# Shaping a nanobody against a RelE/ParE family toxin

A surface that mixes charged and nonpolar side chains poses a chemical problem: a binder must cover the hydrocarbon without depriving nearby charges of partners. The target here, a type II toxin-antitoxin system RelE/ParE family toxin, presents such a site, where a helix bearing arginine, glutamine, valine and methionine lies near a proline-rich stretch. Every structure and every reported effect on binding is a computational prediction, not an experimental measurement.

Target sequence: MIKSFADRRTSAMFQGKTPKGTPADLVARTQRKLVMIDQATQLDDLRVPPSNSLEALKGDRSSQHSIRVNDQWRICFVWQDGDAHDVEFCDYH

Starting nanobody: QVQLQESGGGLVQAGGSLRLSCATSTHSFRLFDFAWFRQAPGKEREFVAVLSYDGSRADYANSVKNRFTISRDNAKNTVYLQMNSLKPEDTAVYYCAAALYSDPATGIFNIINWGQGTQVTVSS

The predicted pose of the binder on its target:
């Protein structure tokens, strides 16, 4: 379950709002991925579909994981005790 | 949560047509792929049709290709299954399903909810 968001843009997209300057299709794809994160009870649930490309991040984000929205965008989050924290829509290309 | 309610089932003669509807109670209708499955007595639930969330792709079971058409009306939050040239072997309970991921080629679906089902009976 998602317990917190890192920013208002990500929270708004989870609620189905379209942030200014964000294509509607990208918002729809992002919201689908956020719902997947919210429904996950184990981190490994997010390995399906494989296009999520579930990844443990490195460096400054070494406590985080990500799944892909497209070639440019990811959702980053901290996974702790069956929950997702600090969920963030990230430009990561 | 996605709540799904099928309607439009009934008794029809072979060669006839029916249109099934699946009404949803969610403002998140546009997030989901929608699928139809069916289950005949004594058989496992089988895939019938799926339509992607953006409407760009539709897939069908081989047994229903060219006879059945899945569609969606985003304004009404409703999914349809138009069934033409019905055969006695199409007799089943038909279920609507909402999915976050659907791949009929591998049989892998992330179904988040099912409807209650609607009976279709095709008499000879």
């Amino acid at each position: 379950m998602i317990k917190s968001f890192a920013d208002r843009r990500t929270s708004a997209m989870f609620q189905g709002k379209t942030p200014k300057g964000t294509p509607a299709d990208l918002v729809a794809r992002t919201q689908r991925k956020l719902v997947m994160i919210d429904q996950a009870t184990q981190l490994d649930d997010l390995r399906v579909p494989p296009s999520n490309s579930l990844e443990a991040l490195k460096g400054d984000r070494s406590s985080q994981h990500s799944i892909r929205v497209n070639d440019q965008w990811r959702i980053c989050f901290v996974w702790q005790d069956g929950d997702a924290h600090d969920v963030e829509f990230c430009d990561y290309h | 949560q996605v709540q799904l309610q099928e309607s439009g089932g009934g008794l029809v003669q072979a060669g006839g047509s029916l249109r099934l509807s699946c009404a949803t109670s969610t403002h998140s209708f546009r997030l989901f792929d929608f699928a139809w499955f069916r289950q005949a007595p004594g058989k496992e639930r089988e895939f019938v049709a799926v339509l992607s969330y953006d409407g760009s792709r539709a897939d069908y079971a081989n047994s229903v290709k060219n006879r059945f058409t899945i569609s969606r009306d985003n304004a009404k939050n409703t999914v349809y299954l138009q069934m033409n040239s019905l055969k006695p072997e199409d007799t089943a309970v038909y279920y609507c399903a909402a999915a976050l991921y659907s791949d009929p080629a591998t049989g892998i679906f992330n179904i988040i909810n099912w409807g209650q089902g609607t009976q279709v009976t095709v008499s000879s």

Numbering is sequential along each chain, rather than by an antibody convention. Mutations always refer to the nanobody, and each round modifies the current lead, initially the starting design.

## The surroundings of target R32

Round 1 combines L31N+Y101F+I112H. In CDR1, L31 packs against target Q31 and R32 and makes a backbone hydrogen bond to the latter; in CDR3, Y101 rests on target P49 and I112 grazes target Q39. The variant is far less likely to bind, by the model, and has no reliable pose. Replacing nonpolar side chains with polar ones may be responsible, although no mutation is isolated.

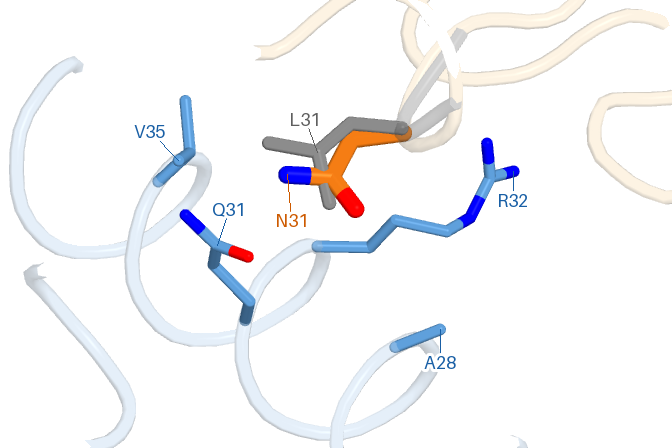
L31N overlaid on the lead's pose near Q31, R32 and V35, with the old side chain gray, the new one orange and target residues blue. Throughout, dashed lines are the polar contacts of just the one model drawn; the description keeps to bonds found in a majority of the models.

Round 2, D33I+Y53Q, concerns the partners of target R32: D33 forms a salt bridge with it, and Y53 of CDR2 lies against it. The pair is computed to be strongly unfavorable, and no credible complex emerges. The arginine presumably misses its countercharge, its aromatic neighbor, or both.

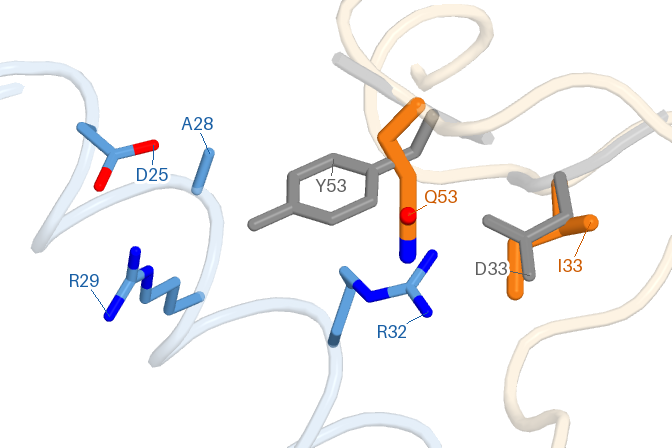
D33I+Y53Q overlaid on the lead's pose near target A28, R29 and R32.

In round 3, F32H+Y53P replaces a phenylalanine that only brushes target R32, together with the tyrosine packed against it. The modelled interface deteriorates sharply, leaving the nanobody's placement uncertain. Proline offers no aromatic face and may distort CDR2, though the histidine could also contribute.

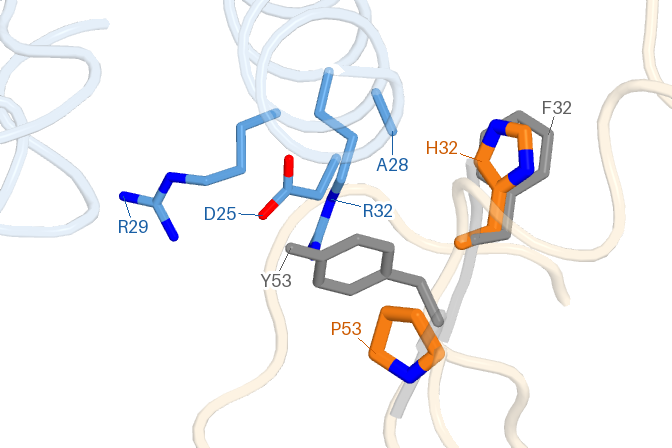
F32H+Y53P beside target A28, R29 and R32.

Round 4 introduces A99D+L100E. A99 lightly touches target R32, while L100 hydrogen-bonds to it through the backbone and covers target V35 and M36. The variant underperforms badly in silico and finds no dependable pose. Despite the nearby arginine, carboxylates are probably costly to strip of water against valine and methionine.

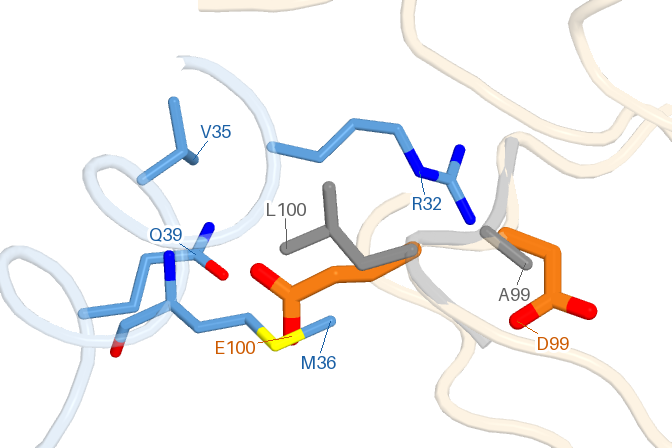
A99D+L100E overlaid on the lead's pose near target R32, V35 and M36.

Round 5, Y53W+T106D, enlarges the ring on target R32 and replaces a threonine with no stable target contact. Predicted binding is essentially unchanged, and the starting design remains the lead. W53 now reaches target A28 and R29 as well, while D106 stays clear of the target. A broader footprint need not mean a better predicted interface.

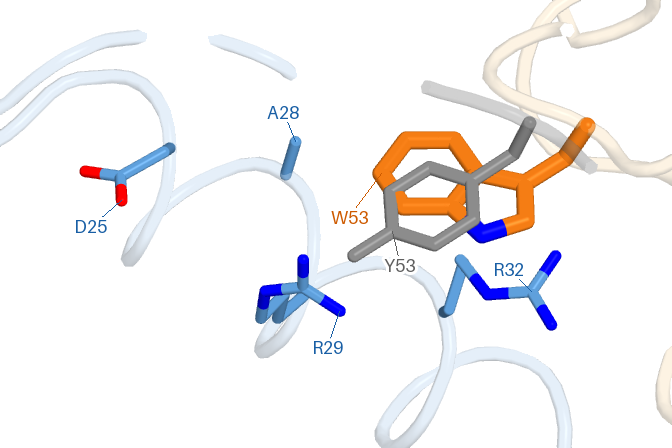
Y53W beside target A28, R29 and R32.

Round 6 tests Y53R+Y101R, exchanging the tyrosines on target R32 and P49. This is computed to be highly unfavorable, with no trustworthy pose. Added positive charge may be repelled by the target's arginines, and both aromatic surfaces are gone.

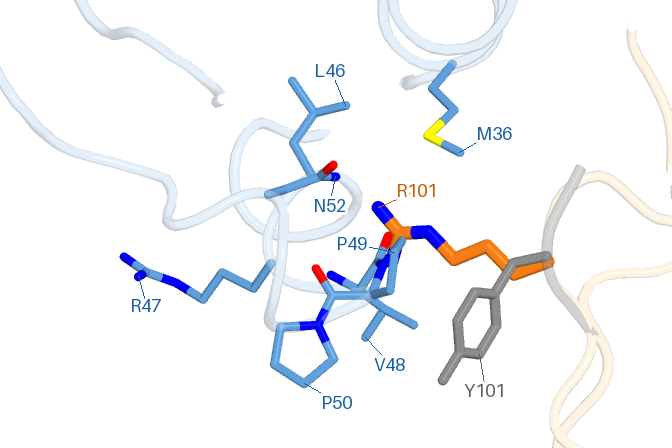
Y101R overlaid on the lead's pose near target M36, R47 and P49.

## CDR3 and the V35–M36 patch

Round 7 makes F32Y+L100I, altering the ring that skims target R32 and the leucine over target V35 and M36. The variant outperforms the starting design in silico and becomes the current lead. Y32 remains marginal, whereas I100 keeps the leucine's contacts and adds packing against R32. Branching nearer the backbone may suit this patch, although the mutations are not separated.

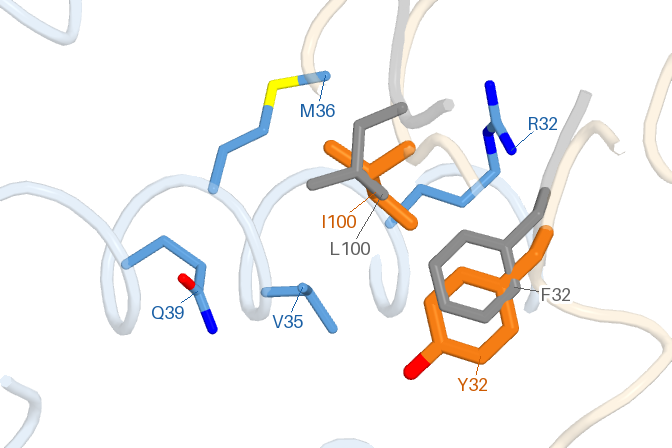
F32Y+L100I beside target R32, V35 and M36.

Round 8, Y32F+I100L+Y101E, reverses both of those mutations next to target R32 and replaces the tyrosine on target P49. Binding is much less likely, by the model, and the pose is unresolved. Only Y101E distinguishes this variant from the starting design, which does dock, so the glutamate is implicated. It is probably a poor partner for a proline ring.

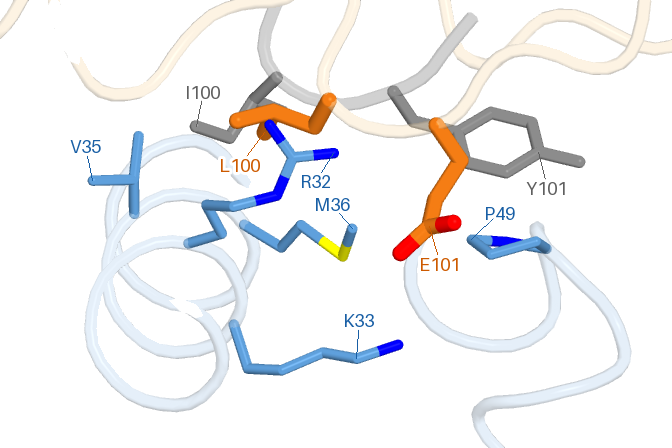
I100L+Y101E beside target R32, M36 and P49.

In round 9, Y101V+I112E changes the residues resting on target P49 and, in the current lead, Q39. The modelled interface deteriorates severely, and no convincing arrangement is found. Valine may be too short to reach the proline, or glutamate too polar to lie against the helix.

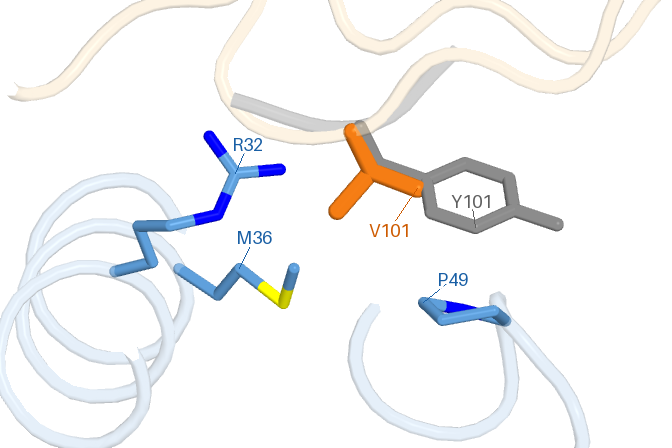
Y101V overlaid on the lead's pose near target R32, M36 and P49.

Round 10 pairs R30S+I100L. R30 grazes target G16, and I100 covers target R32, V35 and M36. The variant underperforms in silico. S30 makes no lasting contact, L100 keeps its backbone hydrogen bond but loses the packing on R32, and I112 no longer packs on target Q39. This fits a preference for isoleucine, though losing the arginine may also matter.

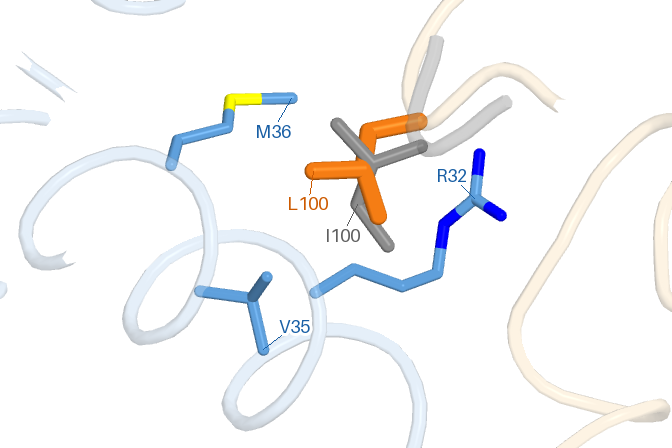
I100L beside target R32, V35 and M36.

Round 11, R30D+I100M, revisits the same positions, near target G16 and on the helix. The combination is computed to be very unfavorable. D30 does not engage the target, yet M100 retains the isoleucine's contacts, so contacts alone do not explain the size of the loss. Charge reversal or methionine's flexibility might.

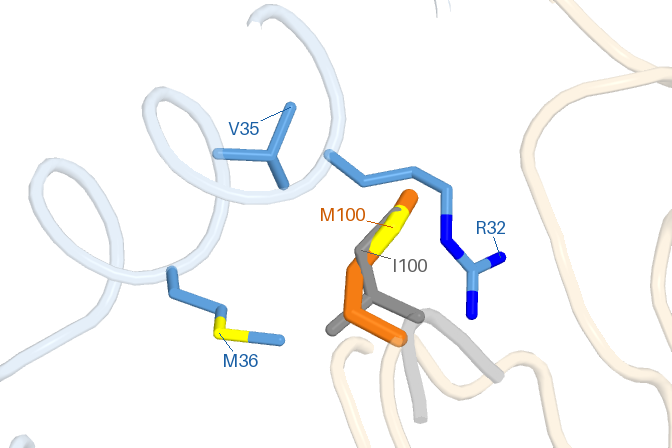
I100M beside target R32, V35 and M36.

Round 12 is R30S+I100L+F109L, again changing the residues by target G16 and the helix, along with a phenylalanine that has no persistent target contact. It falls far below the current lead in silico and lacks a reliable pose. Since the round 10 variant docks, F109L accounts for that difference. The ring may support the shape of CDR3.

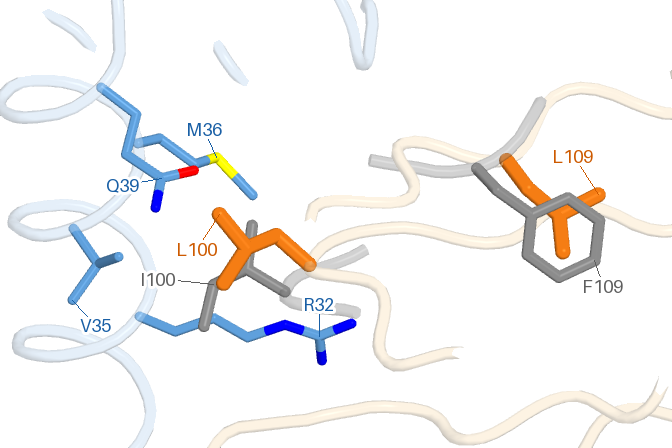
I100L+F109L beside target R32, V35, M36 and Q39.

## The rim of the site

Round 13 brings H27M+Y53W+N110V. H27 makes no steady contact, Y53 lies on target R32, and N110 brushes target M36. The modelled interface improves, and all three mutations enter the current lead. M27 stays off the target, W53 again extends to target A28 and R29, and V110 lightly touches target V48. Since tryptophan brought no evident gain in round 5, the other mutations are plausible contributors, perhaps through a better nonpolar match at position 110.

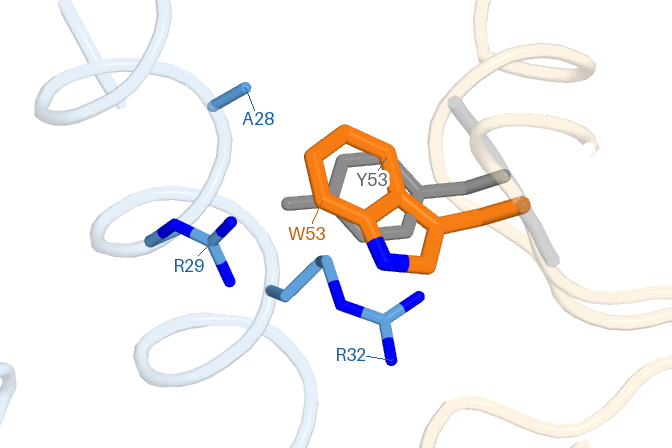
Y53W beside target A28, R29 and R32.

In round 14, W53Y+I112F replaces the tryptophan spanning target A28, R29 and R32 and the isoleucine now against target V35 and Q39. The variant is more likely to bind, by the model, and takes over as the current lead. Y53 packs only on R32, while F112 adds target M36 to the isoleucine's contacts. Fuller coverage of the nonpolar patch is the likeliest explanation, though the reversion may contribute.

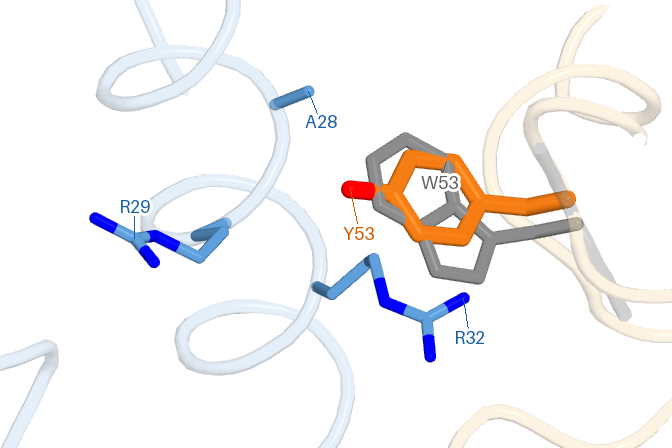
W53Y beside target A28, R29 and R32.

## The CDR1 and CDR3 contacts along the helix

Round 15 tests S28L+L31V. S28 has no stable contact, while L31 lies against target Q31 and R32. The pair is computed to be markedly unfavorable. V31 keeps the backbone hydrogen bond but packs only on Q31, and L28 skims target F14, G16 and V35. Binder Y32 gains contact with V35, but binder R30 loses a hydrogen bond that it makes to target Q31 in the current lead. CDR1 appears to settle into a poorer fit.

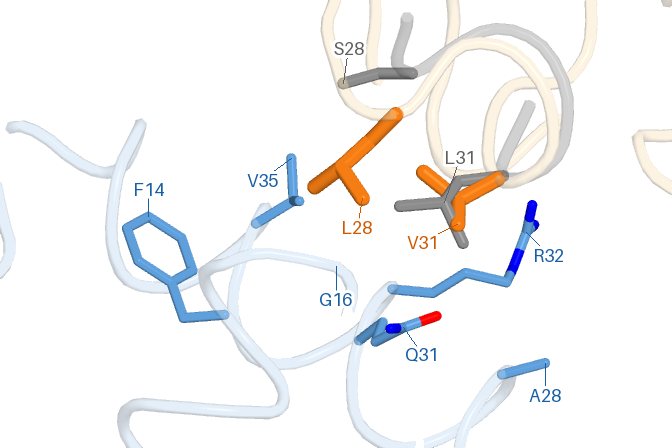
S28L+L31V beside target F14, G16, Q31, R32 and V35.

Round 16, I100E+Y101V, alters the adjacent residues covering the target's helix and P49. The variant is far less likely to bind, by the model, and cannot be placed with confidence. Each substitution has already appeared in a variant without a pose, suggesting that charge at 100, a small side chain at 101, or both, fit poorly.

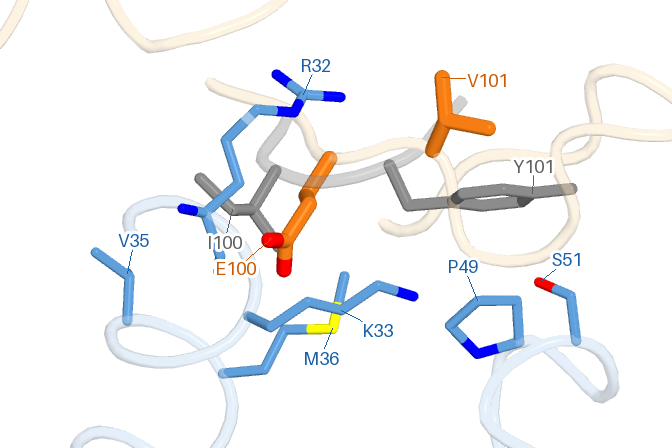
I100E+Y101V overlaid on the lead's pose near target R32, V35, M36 and P49.

Round 17 applies L31V+I100L to the aliphatic residues that both pack against target R32. The modelled interface deteriorates greatly. V31 keeps the leucine's contacts this time, but L100 loses packing on R32, binder F112 leaves target V35, and binder R30 again loses its bond to target Q31. Even conservative exchanges seem able to unsettle their neighbors.

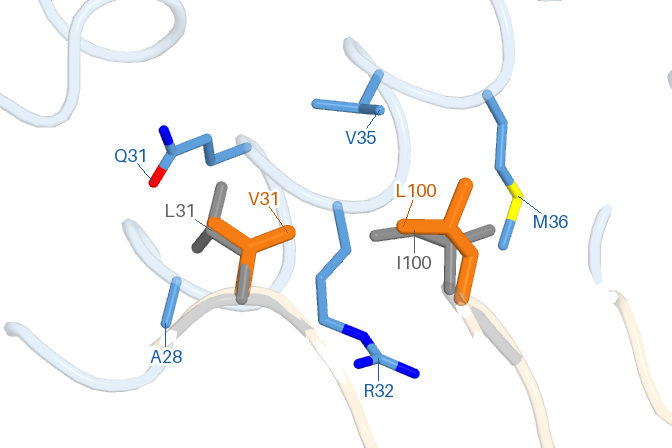
L31V+I100L beside target Q31, R32, V35 and M36.

In round 18, I100D+I108H replaces the isoleucines on the target's helix and on its P50. The variant underperforms heavily in silico and adopts a different pose. D100 moves to target P49 and S51, hydrogen-bonding to the serine's side chain and backbone, while H108 has no stable contact. These polar bonds apparently cannot compensate for the lost packing.

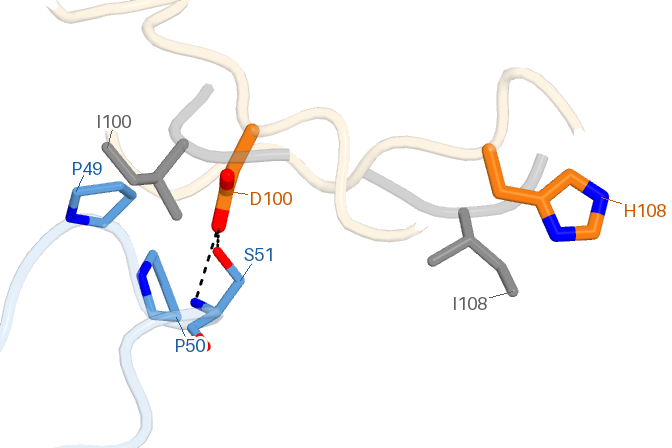
I100D+I108H near target P49, P50 and S51, with the old binder overlaid on the new pose.

Round 19, I100Q+Y101Q, puts neutral amides at the positions covering target V35, M36 and P49. The change is computed to be strongly unfavorable, and no dependable complex results. Polarity even without charge seems ill-suited to this surface.

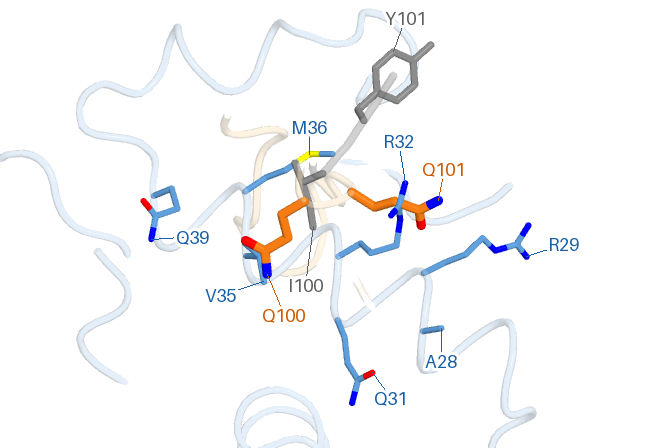
I100Q+Y101Q overlaid on the lead's pose near target R32, V35 and M36.

## What the target asks of a binder

The best design is that of round 14, carrying H27M+F32Y+L100I+N110V+I112F. It far outperforms the starting nanobody in silico, and its interface is predicted with confidence.

Final nanobody: QVQLQESGGGLVQAGGSLRLSCATSTMSFRLYDFAWFRQAPGKEREFVAVLSYDGSRADYANSVKNRFTISRDNAKNTVYLQMNSLKPEDTAVYYCAAAIYSDPATGIFVIFNWGQGTQVTVSS

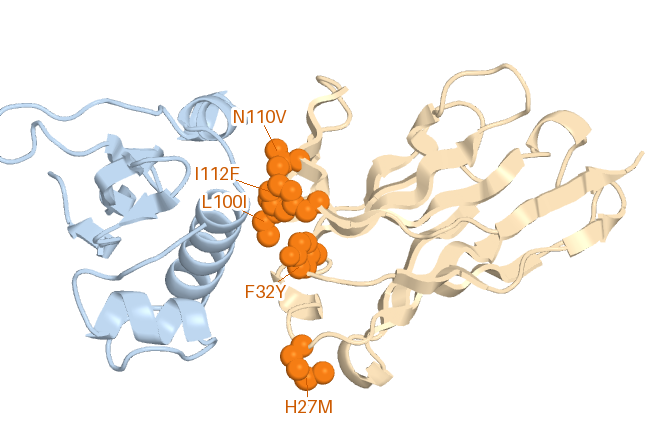
The final complex, with the target pale blue, the binder pale orange and side chains that differ from the start as orange spheres.

The predictions favor enclosing target R32 with an acid at binder position 33, an aromatic ring at 53, and leucine at 31 and isoleucine at 100, both of which also hydrogen-bond to it through the backbone. Binder R30 adds a hydrogen bond to target Q31. The remaining surface calls for nonpolar cover: I100 and F112 over target V35 and M36, with F112 extending to Q39, and Y101, I108 and V110 on target P49, P50 and V48, respectively.

Most of these preferences are inferred from combined mutations. With that caution, the predictions argue against charged or polar replacements at 100 and 101, loss of the ring at 53, shortening L31 to valine, and replacing F109, which seems to matter without steadily touching the target.